User: How does this 86-residue minibinder sit on its target, an NlpE N-terminal domain-containing protein from Flavobacterium?

Target: MKTLVALMAVACLASQEVKLEGKYRIEFEKKYQQQTYQITFQGDVYTKRWPDAVTSKGKIKYEKYTAILRKDMEEDPVEIDLRDVGKDTIHFSTRSKRDQSKVVNRGLLIRVK

Starting design: QKLLEEDVLVQMDPDEDEVVSNFHKNGVLVQIDVFKDEDGVVKAEALVERLSKDSDEDDSSPFKVRKVLPVEPEGDGYRVPLVVTE

Here is the predicted structure of the unmutated complex.
């Protein structure tokens, strides 16, 4: 009778999660985006680093298939496809803060080294 | 005093309703959304943030500013004349 509870607990501990880790260079689909930067994922934090060494940090929000980068509600959220984690290139889409059914930009995270 | 003065070029195809461009210059992060309003008029919204290294408590920077701007057609998109002052 009591062994059923122990079995359920073990099954829960076998779950795995997909996380972003490492350093990538961002590349946008539209040509008018003139500045590339690097982004580093560590734990639940992302750090953007610009060529002049200025940085910006934020927290990663993880969903089932998507990691979301958004510092606050004034930013268009960046949605990263977690199904690409482990590949040298990871797709992302930026959605409109006004209507999140709209994709307002797209691009790739390209693994650095 | 001017923190940033840029003519920002943003690519937008005729069938697109909204696009975004992001860049950084002189410690100022800029997000520019180019969109069509309810009357079909193309406008830009600039979100401008100056990063401060002096405070880790969310800088509550006075330079996180939102501006709605007119745009001018140019090339395969729009030119957004942006001036940011302190």
């Amino acid at each position: 009778m009591k062994t059923l509870v122990a079995l359920m607990a073990v099954a829960c501990l076998a779950s795995q999660e997909v996380k972003l880790e490492g350093k990538y260079r961002i590349e946008f689909e539209k040509k008018y985006q003139q500045q590339t930067y690097q982004i580093t994922f560590q734990g639940d934090v992302y750090t953007k680093r610009w060529p002049d060494a200025v940085t910006s940090k934020g927290k990663i929000k993880y969903e089932k298939y998507t990691a979301i980068l958004r510092k606050d509600m004034e930013e268009d959220p960046v949605e990263i496809d977690l199904r690409d984690v482990g590949k040298d290139t990871i797709h992302f889409s930026t959605r409109s803060k006004r209507d999140q059914s709209k994709v307002v930009n797209r691009g790739l995270l390209i693994r650095v080294k | 005093q001017k923190l940033l003065e840029e003519d920002v070029l943003v690519q937008m195809d005729p069938d697109e309703d909204e696009v975004v461009s992001n860049f950084h210059k002189n410690g100022v992060l800029v997000q520019i959304d180019v969109f069509k309003d309810e009357d079909g008029v193309v406008k830009a919204e600039a979100l401008v943030e100056r990063l401060s290294k002096d405070s880790d408590e969310d800088d509550s920077s006075p330079f996180k500013v939102r501006k709605v701007l007119p745009v001018e057609p140019e090339g395969d998109g729009y030119r957004v004349p942006l001036v940011v002052t302190e």

Expert: Its second strand pairs with the target's backbone at V104, while binder H24 and L29 rest against target W50. Binder E18, D33 and E45 form salt bridges with target R98. Nothing here has been made or measured; structures and outcomes alike are computed.

User: Is L to F at position 9 an upgrade?

Expert: No, a predicted downgrade. In strand 1, L9 has no steady contact. F9 reaches target Y32, but the binder loses packing against target S56, D76 and R98, which may outweigh that gain.

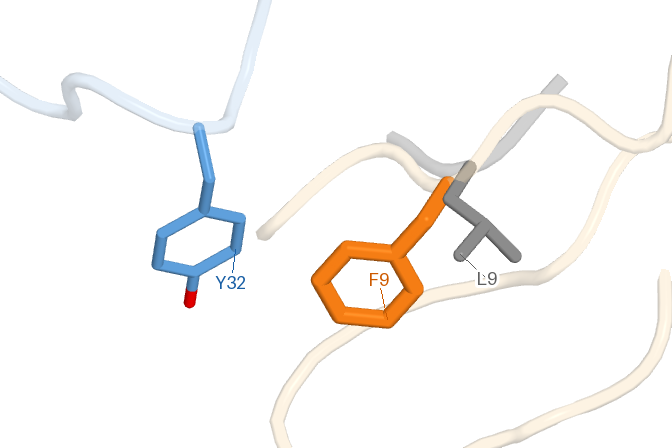
L to F at position 9 beside target Y32, with the old side chain gray, the new orange and target residues blue. Here and below, any dashes link polar atoms that lie close in one sampled model; the discussion ignores those that don't recur across predictions.

User: Would E to V at position 18 be expected to raise or lower binding?

Expert: Lower it, the prediction says. From strand 2, E18 hydrogen-bonds to target S96 and forms a salt bridge with R98. Valine keeps only the packing against target V104, suggesting the carboxylate is useful despite the target's nearby acidic D76.

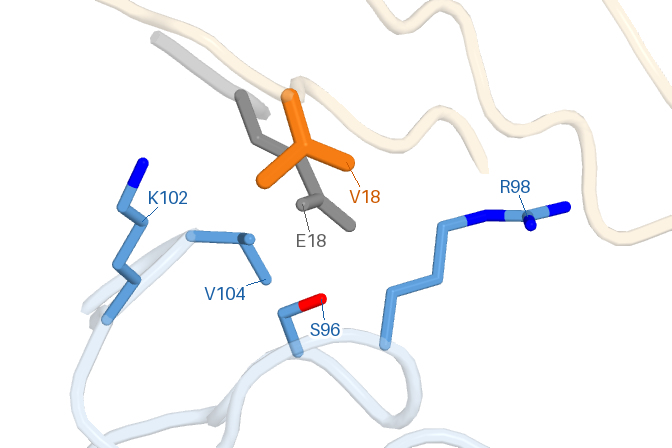
E to V at position 18, with target S96, R98, K102 and V104.

User: Should I expect Q to Y at position 11 to boost binding?

Expert: No, expect a decline. Q11, in strand 1, grazes target K30, K31 and Y32. Tyrosine settles against Y32, but binder Q31 loses a hydrogen bond to target D76.

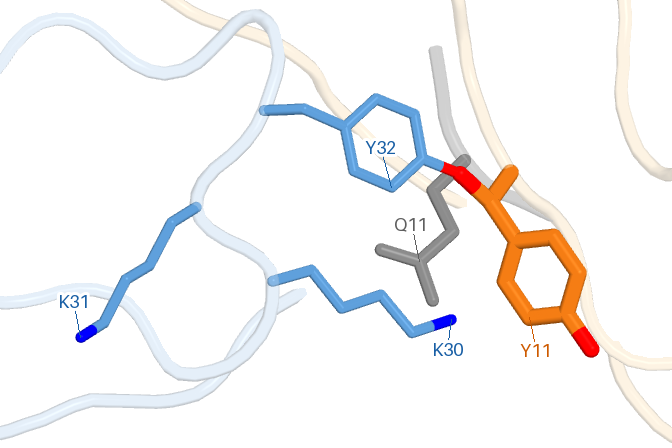
Q to Y at position 11, with target K30, K31 and Y32.

User: Say whether P to L at position 62 raises predicted binding.

Expert: It does in the prediction, and this variant becomes the current lead. Neither residue steadily contacts the target, though binder K53 now meets target V54. Leucine restores the backbone NH that proline lacks, so it may help indirectly by suiting strand 5.

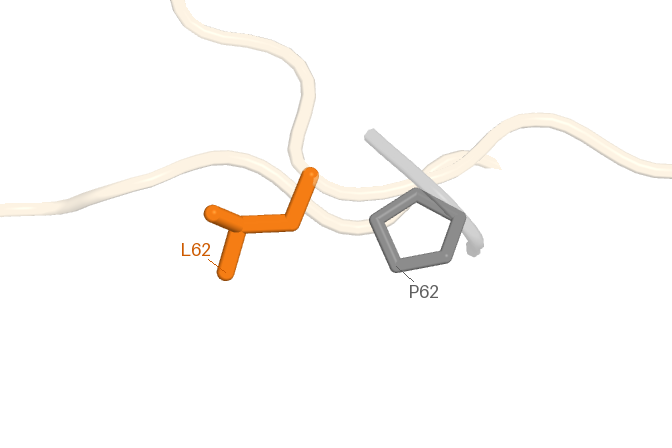
P to L at position 62, with the old binder laid onto the new pose and no target residue close enough to draw.

User: Is E to R at position 18 predicted to give the target a stronger partner?

Expert: No, a far weaker one is predicted, with no reliable placement on the target. Arginine would put positive charge where E18 pairs with target R98. As with valine, losing the acid appears costly.

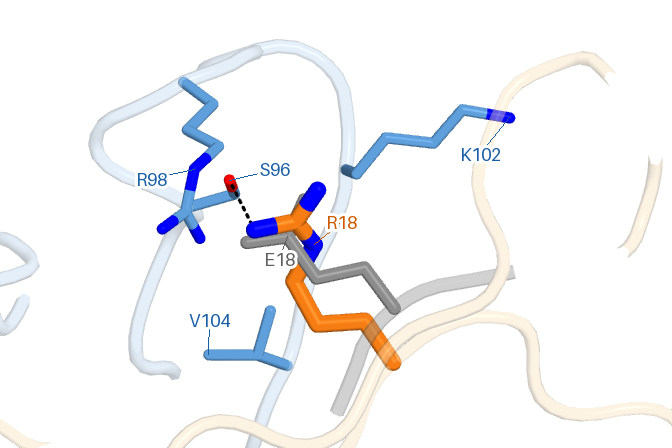
E to R at position 18, with target S96, R98, K102 and V104.

User: True or false: H to R at position 24 would be expected to favor binding.

Expert: False; it is predicted to disfavor binding. In strand 2, H24 touches target W50 and hydrogen-bonds to D52. Arginine keeps W50, adds Q35 and V54, and forms a salt bridge with D52. However, binder D17 loses its bridge to target K102, and binder Q31 loosens from target D76.

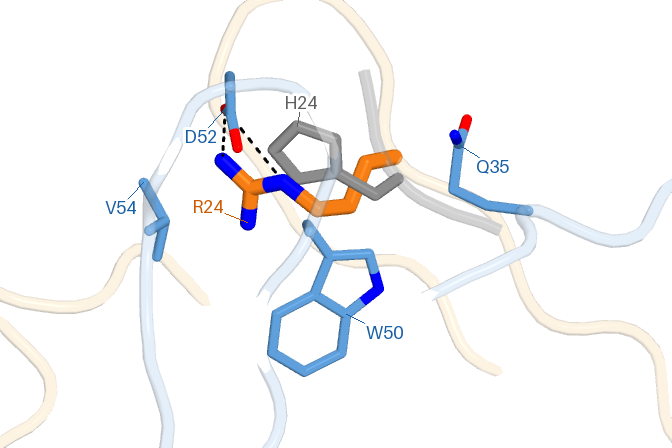
H to R at position 24, with target Q35, W50, D52 and V54.

User: Is N to K at position 22 an upgrade?

Expert: No, a large predicted downgrade. Both residues make backbone hydrogen bonds from strand 2 to target Q34 and Q35. Binder V20 loses touch with target T94, but that hardly explains so large a drop.

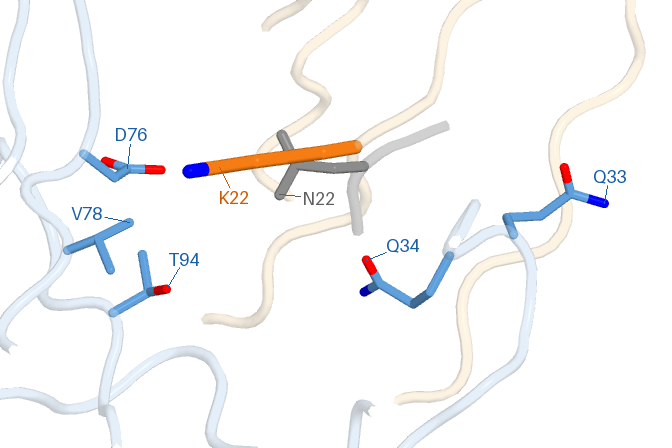
N to K at position 22, with target Q33, Q34, D76, V78 and T94.

User: Would L to A at position 51 be expected to raise or lower binding?

Expert: Lower it, as modelled. This strand 4 position still touches target V54, but binder V20 loses target T94 and N105. Leucine's greater bulk may help hold the sheet in place.

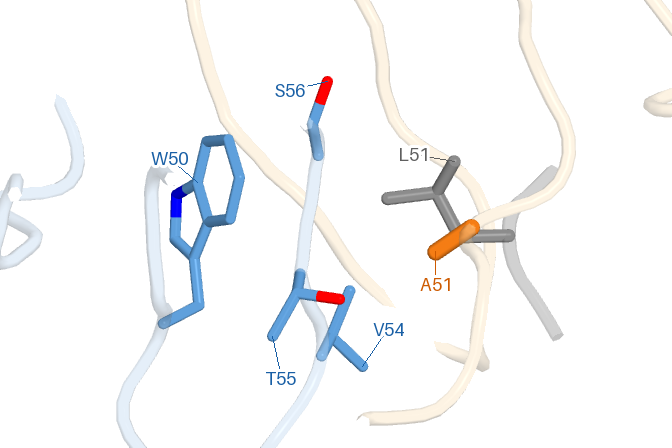
L to A at position 51, with target W50, V54, T55 and S56.

User: Should I expect Q to L at position 31 to boost binding?

Expert: No, expect a steep decline. From strand 3, Q31 hydrogen-bonds to the side chain and backbone of target D76. Leucine's side chain cannot do that and makes no steady contact, a likely cause of the loss.

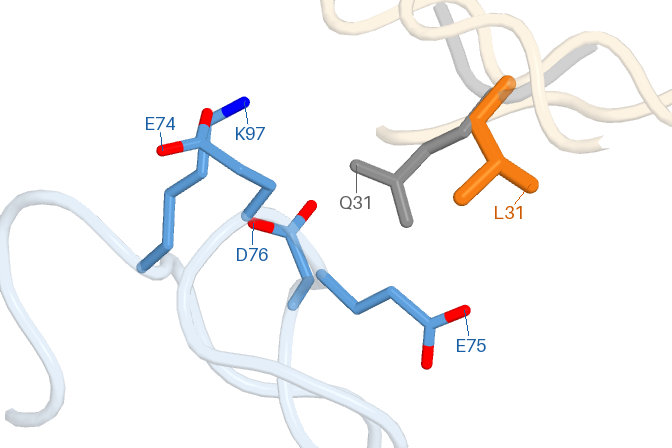
Q to L at position 31, with target E74, E75, D76 and K97.

User: Say whether Q to K at position 11 raises predicted binding.

Expert: It doesn't; predicted binding falls. Lysine rests against target Y32, which glutamine only brushes, and gains a backbone hydrogen bond to Q33. Binder D17 and V20 lose contacts, though. As with tyrosine, a closer fit here comes with losses elsewhere.

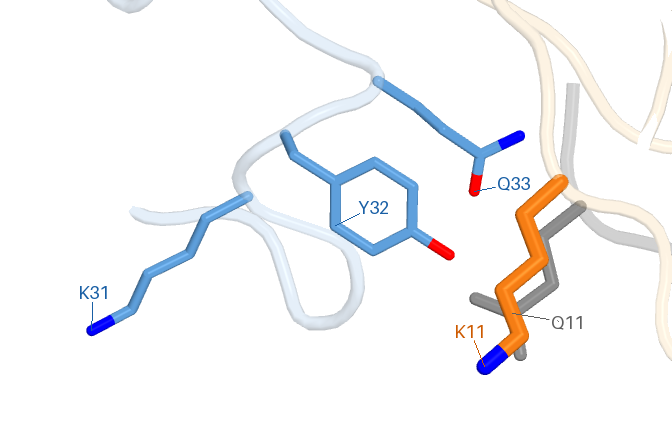
Q to K at position 11, with target K31, Y32 and Q33.

User: Is E to R at position 45 predicted to give the target a stronger partner?

Expert: No, a weaker one is expected. In strand 4, E45 forms salt bridges with target K97 and R98. Arginine still touches R98, but probably swaps attraction for repulsion.

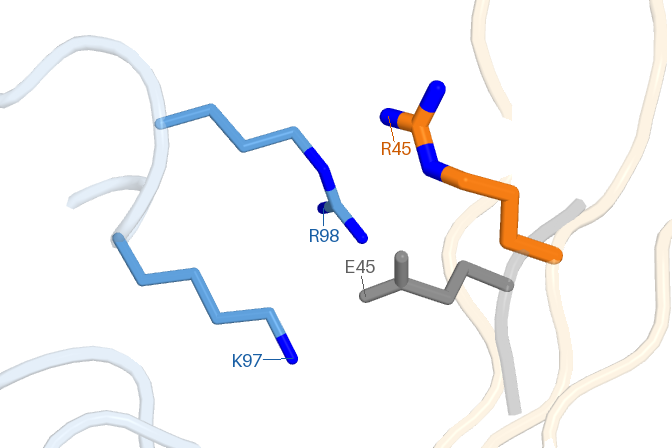
E to R at position 45, with target K97 and R98.

User: True or false: L to D at position 29 would be expected to favor binding.

Expert: True, as modelled, and the current lead now carries this mutation along with L62. Aspartate keeps leucine's contact from strand 3 with target W50 and adds a hydrogen bond to it. Binder N22 and F23 also gain contacts with target F28 and Q34, respectively. A short polar group seems to suit this partly polar aromatic residue.

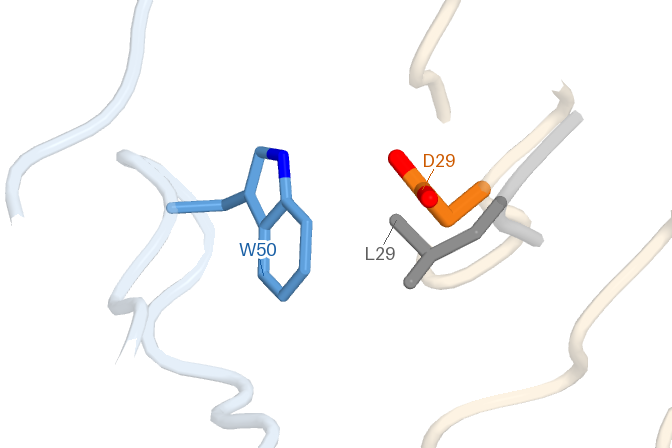
L to D at position 29, with target W50.

User: Is D to G at position 33, with D to Q at position 58, an upgrade?

Expert: Yes, a predicted upgrade, and both join the current lead. In strand 3, D33 bridges to target K97 and R98 but sits near acidic target D76. Loop residue D58 skims target K57. Neither replacement makes steady contact. Relieving repulsion might help, but neither mutation can be credited alone.

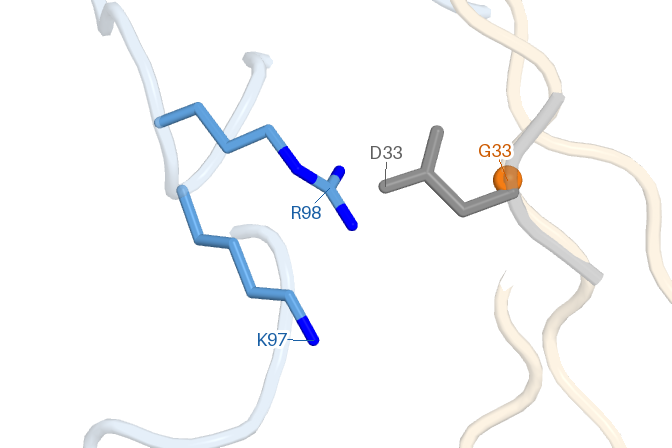
D to G at position 33, with target K97 and R98.

User: Would F to M at position 35 be expected to raise or lower binding?

Expert: Neither; predicted binding is about unchanged, so F35 stays. Both side chains lie against target R98 from strand 3, suggesting this contact does not need a ring.

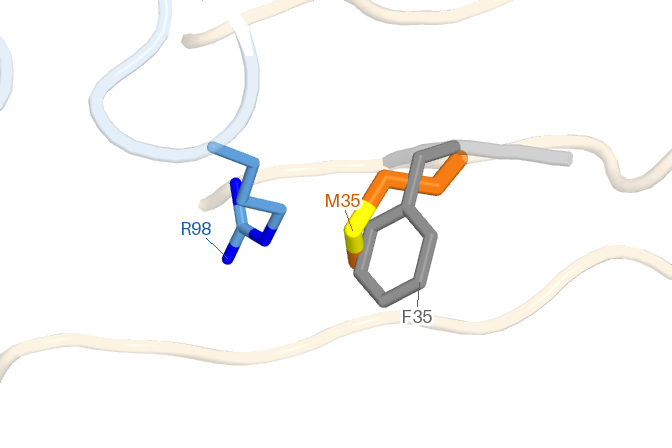
F to M at position 35, with target R98.

User: Should I expect N to L at position 22, with D to E at position 29, to boost binding?

Expert: No, expect a decline. L22 keeps target F28 and reaches Y37 and W50, but loses asparagine's hydrogen bonds to Q33, and its backbone pairing slips from Q34 to Q35. E29 stays against target W50 while trading a hydrogen bond to Q35 for a salt bridge with K48. The shifted pairing may hurt, but either mutation could be responsible.

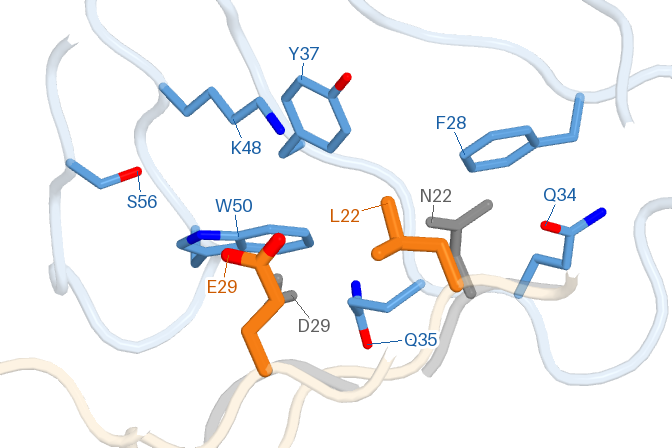
N to L at position 22 and D to E at position 29, with target F28, Q34, Q35, Y37, K48, W50 and S56.

User: Say whether H to R at position 24, with D to R at position 29, raises predicted binding.

Expert: It doesn't; predicted binding drops sharply, and the pose becomes uncertain. H24 and D29 both engage target Q35 and W50, where two long, positive side chains may crowd and repel each other. R24 alone fares poorly in an earlier design, but R29's share is unknown.

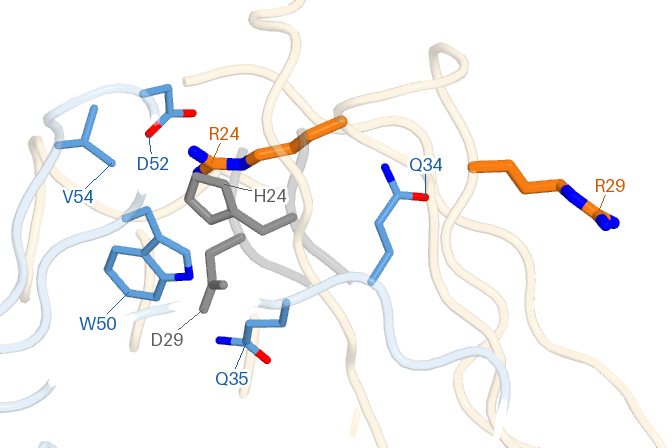
H to R at position 24 and D to R at position 29, with the variant laid onto the earlier design's pose beside target Q34, Q35, W50, D52 and V54.

User: Is Q to E at position 11, with D to Y at position 76, predicted to give the target a stronger partner?

Expert: No, a much weaker one is predicted, without a dependable pose. In the current lead, Q11 touches target K30 and Y32 and hydrogen-bonds to K31's backbone. The binder's own D76, in a loop, forms a salt bridge with target K31 and hydrogen-bonds to Y32. Tyrosine cannot keep that bridge, though the mutations' effects cannot be separated.

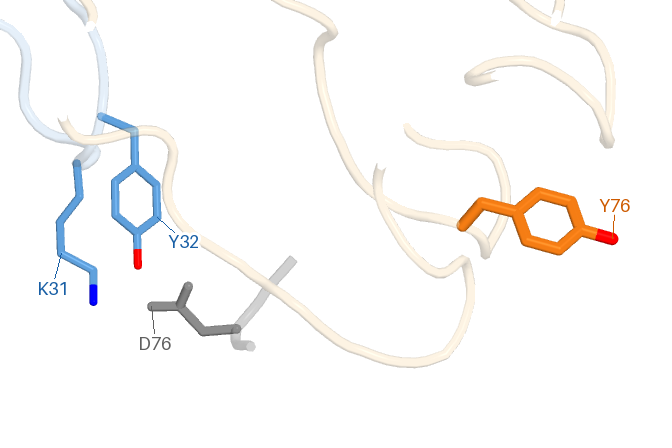
Q to E at position 11 and D to Y at position 76, with the variant laid onto the earlier design's pose beside target K31 and Y32.

User: Which design is best overall?

Expert: The one carrying D29, G33, Q58 and L62. It is predicted to bind far better than the start, with a confidently modelled interface.

Final design: QKLLEEDVLVQMDPDEDEVVSNFHKNGVDVQIGVFKDEDGVVKAEALVERLSKDSDEQDSSLFKVRKVLPVEPEGDGYRVPLVVTE

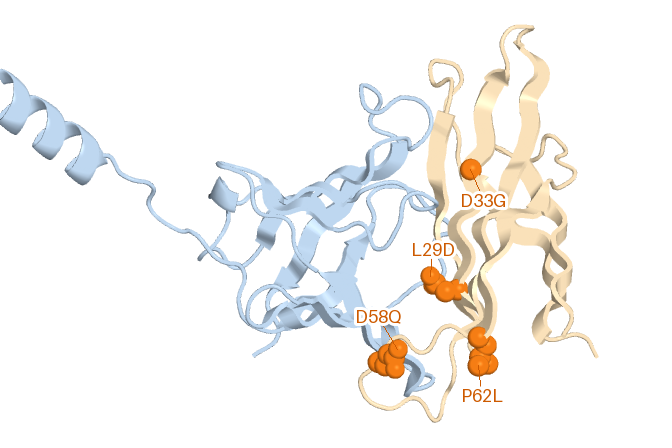
The final complex, with the target pale blue, the binder pale orange and side chains differing from the start as orange spheres.

User: What does this target want from a binder?

Expert: The predictions favor a second strand whose backbone pairs with target V104 through V20, and with target Q34 through N22 and H24. They favor acids at binder positions 18 and 45, facing the target's basic K97 and R98 patch. Around target W50, they favor H24, a short polar D29 and leucine's bulk at 51, while position 35 accepts phenylalanine or methionine.

Binder Q11 and D76 hold the target's K30 to Y32 loop, and no replacement tried at 11 helps. Glutamine beats leucine at 31, although Q31's contacts are absent from the final model. Leucine beats proline at 62, apparently indirectly.

The predictions argue against arginine at 18, 24 or 45, lysine at 11 or 22, and aromatics at 9 or 11 that reach target Y32 while contacts elsewhere are lost.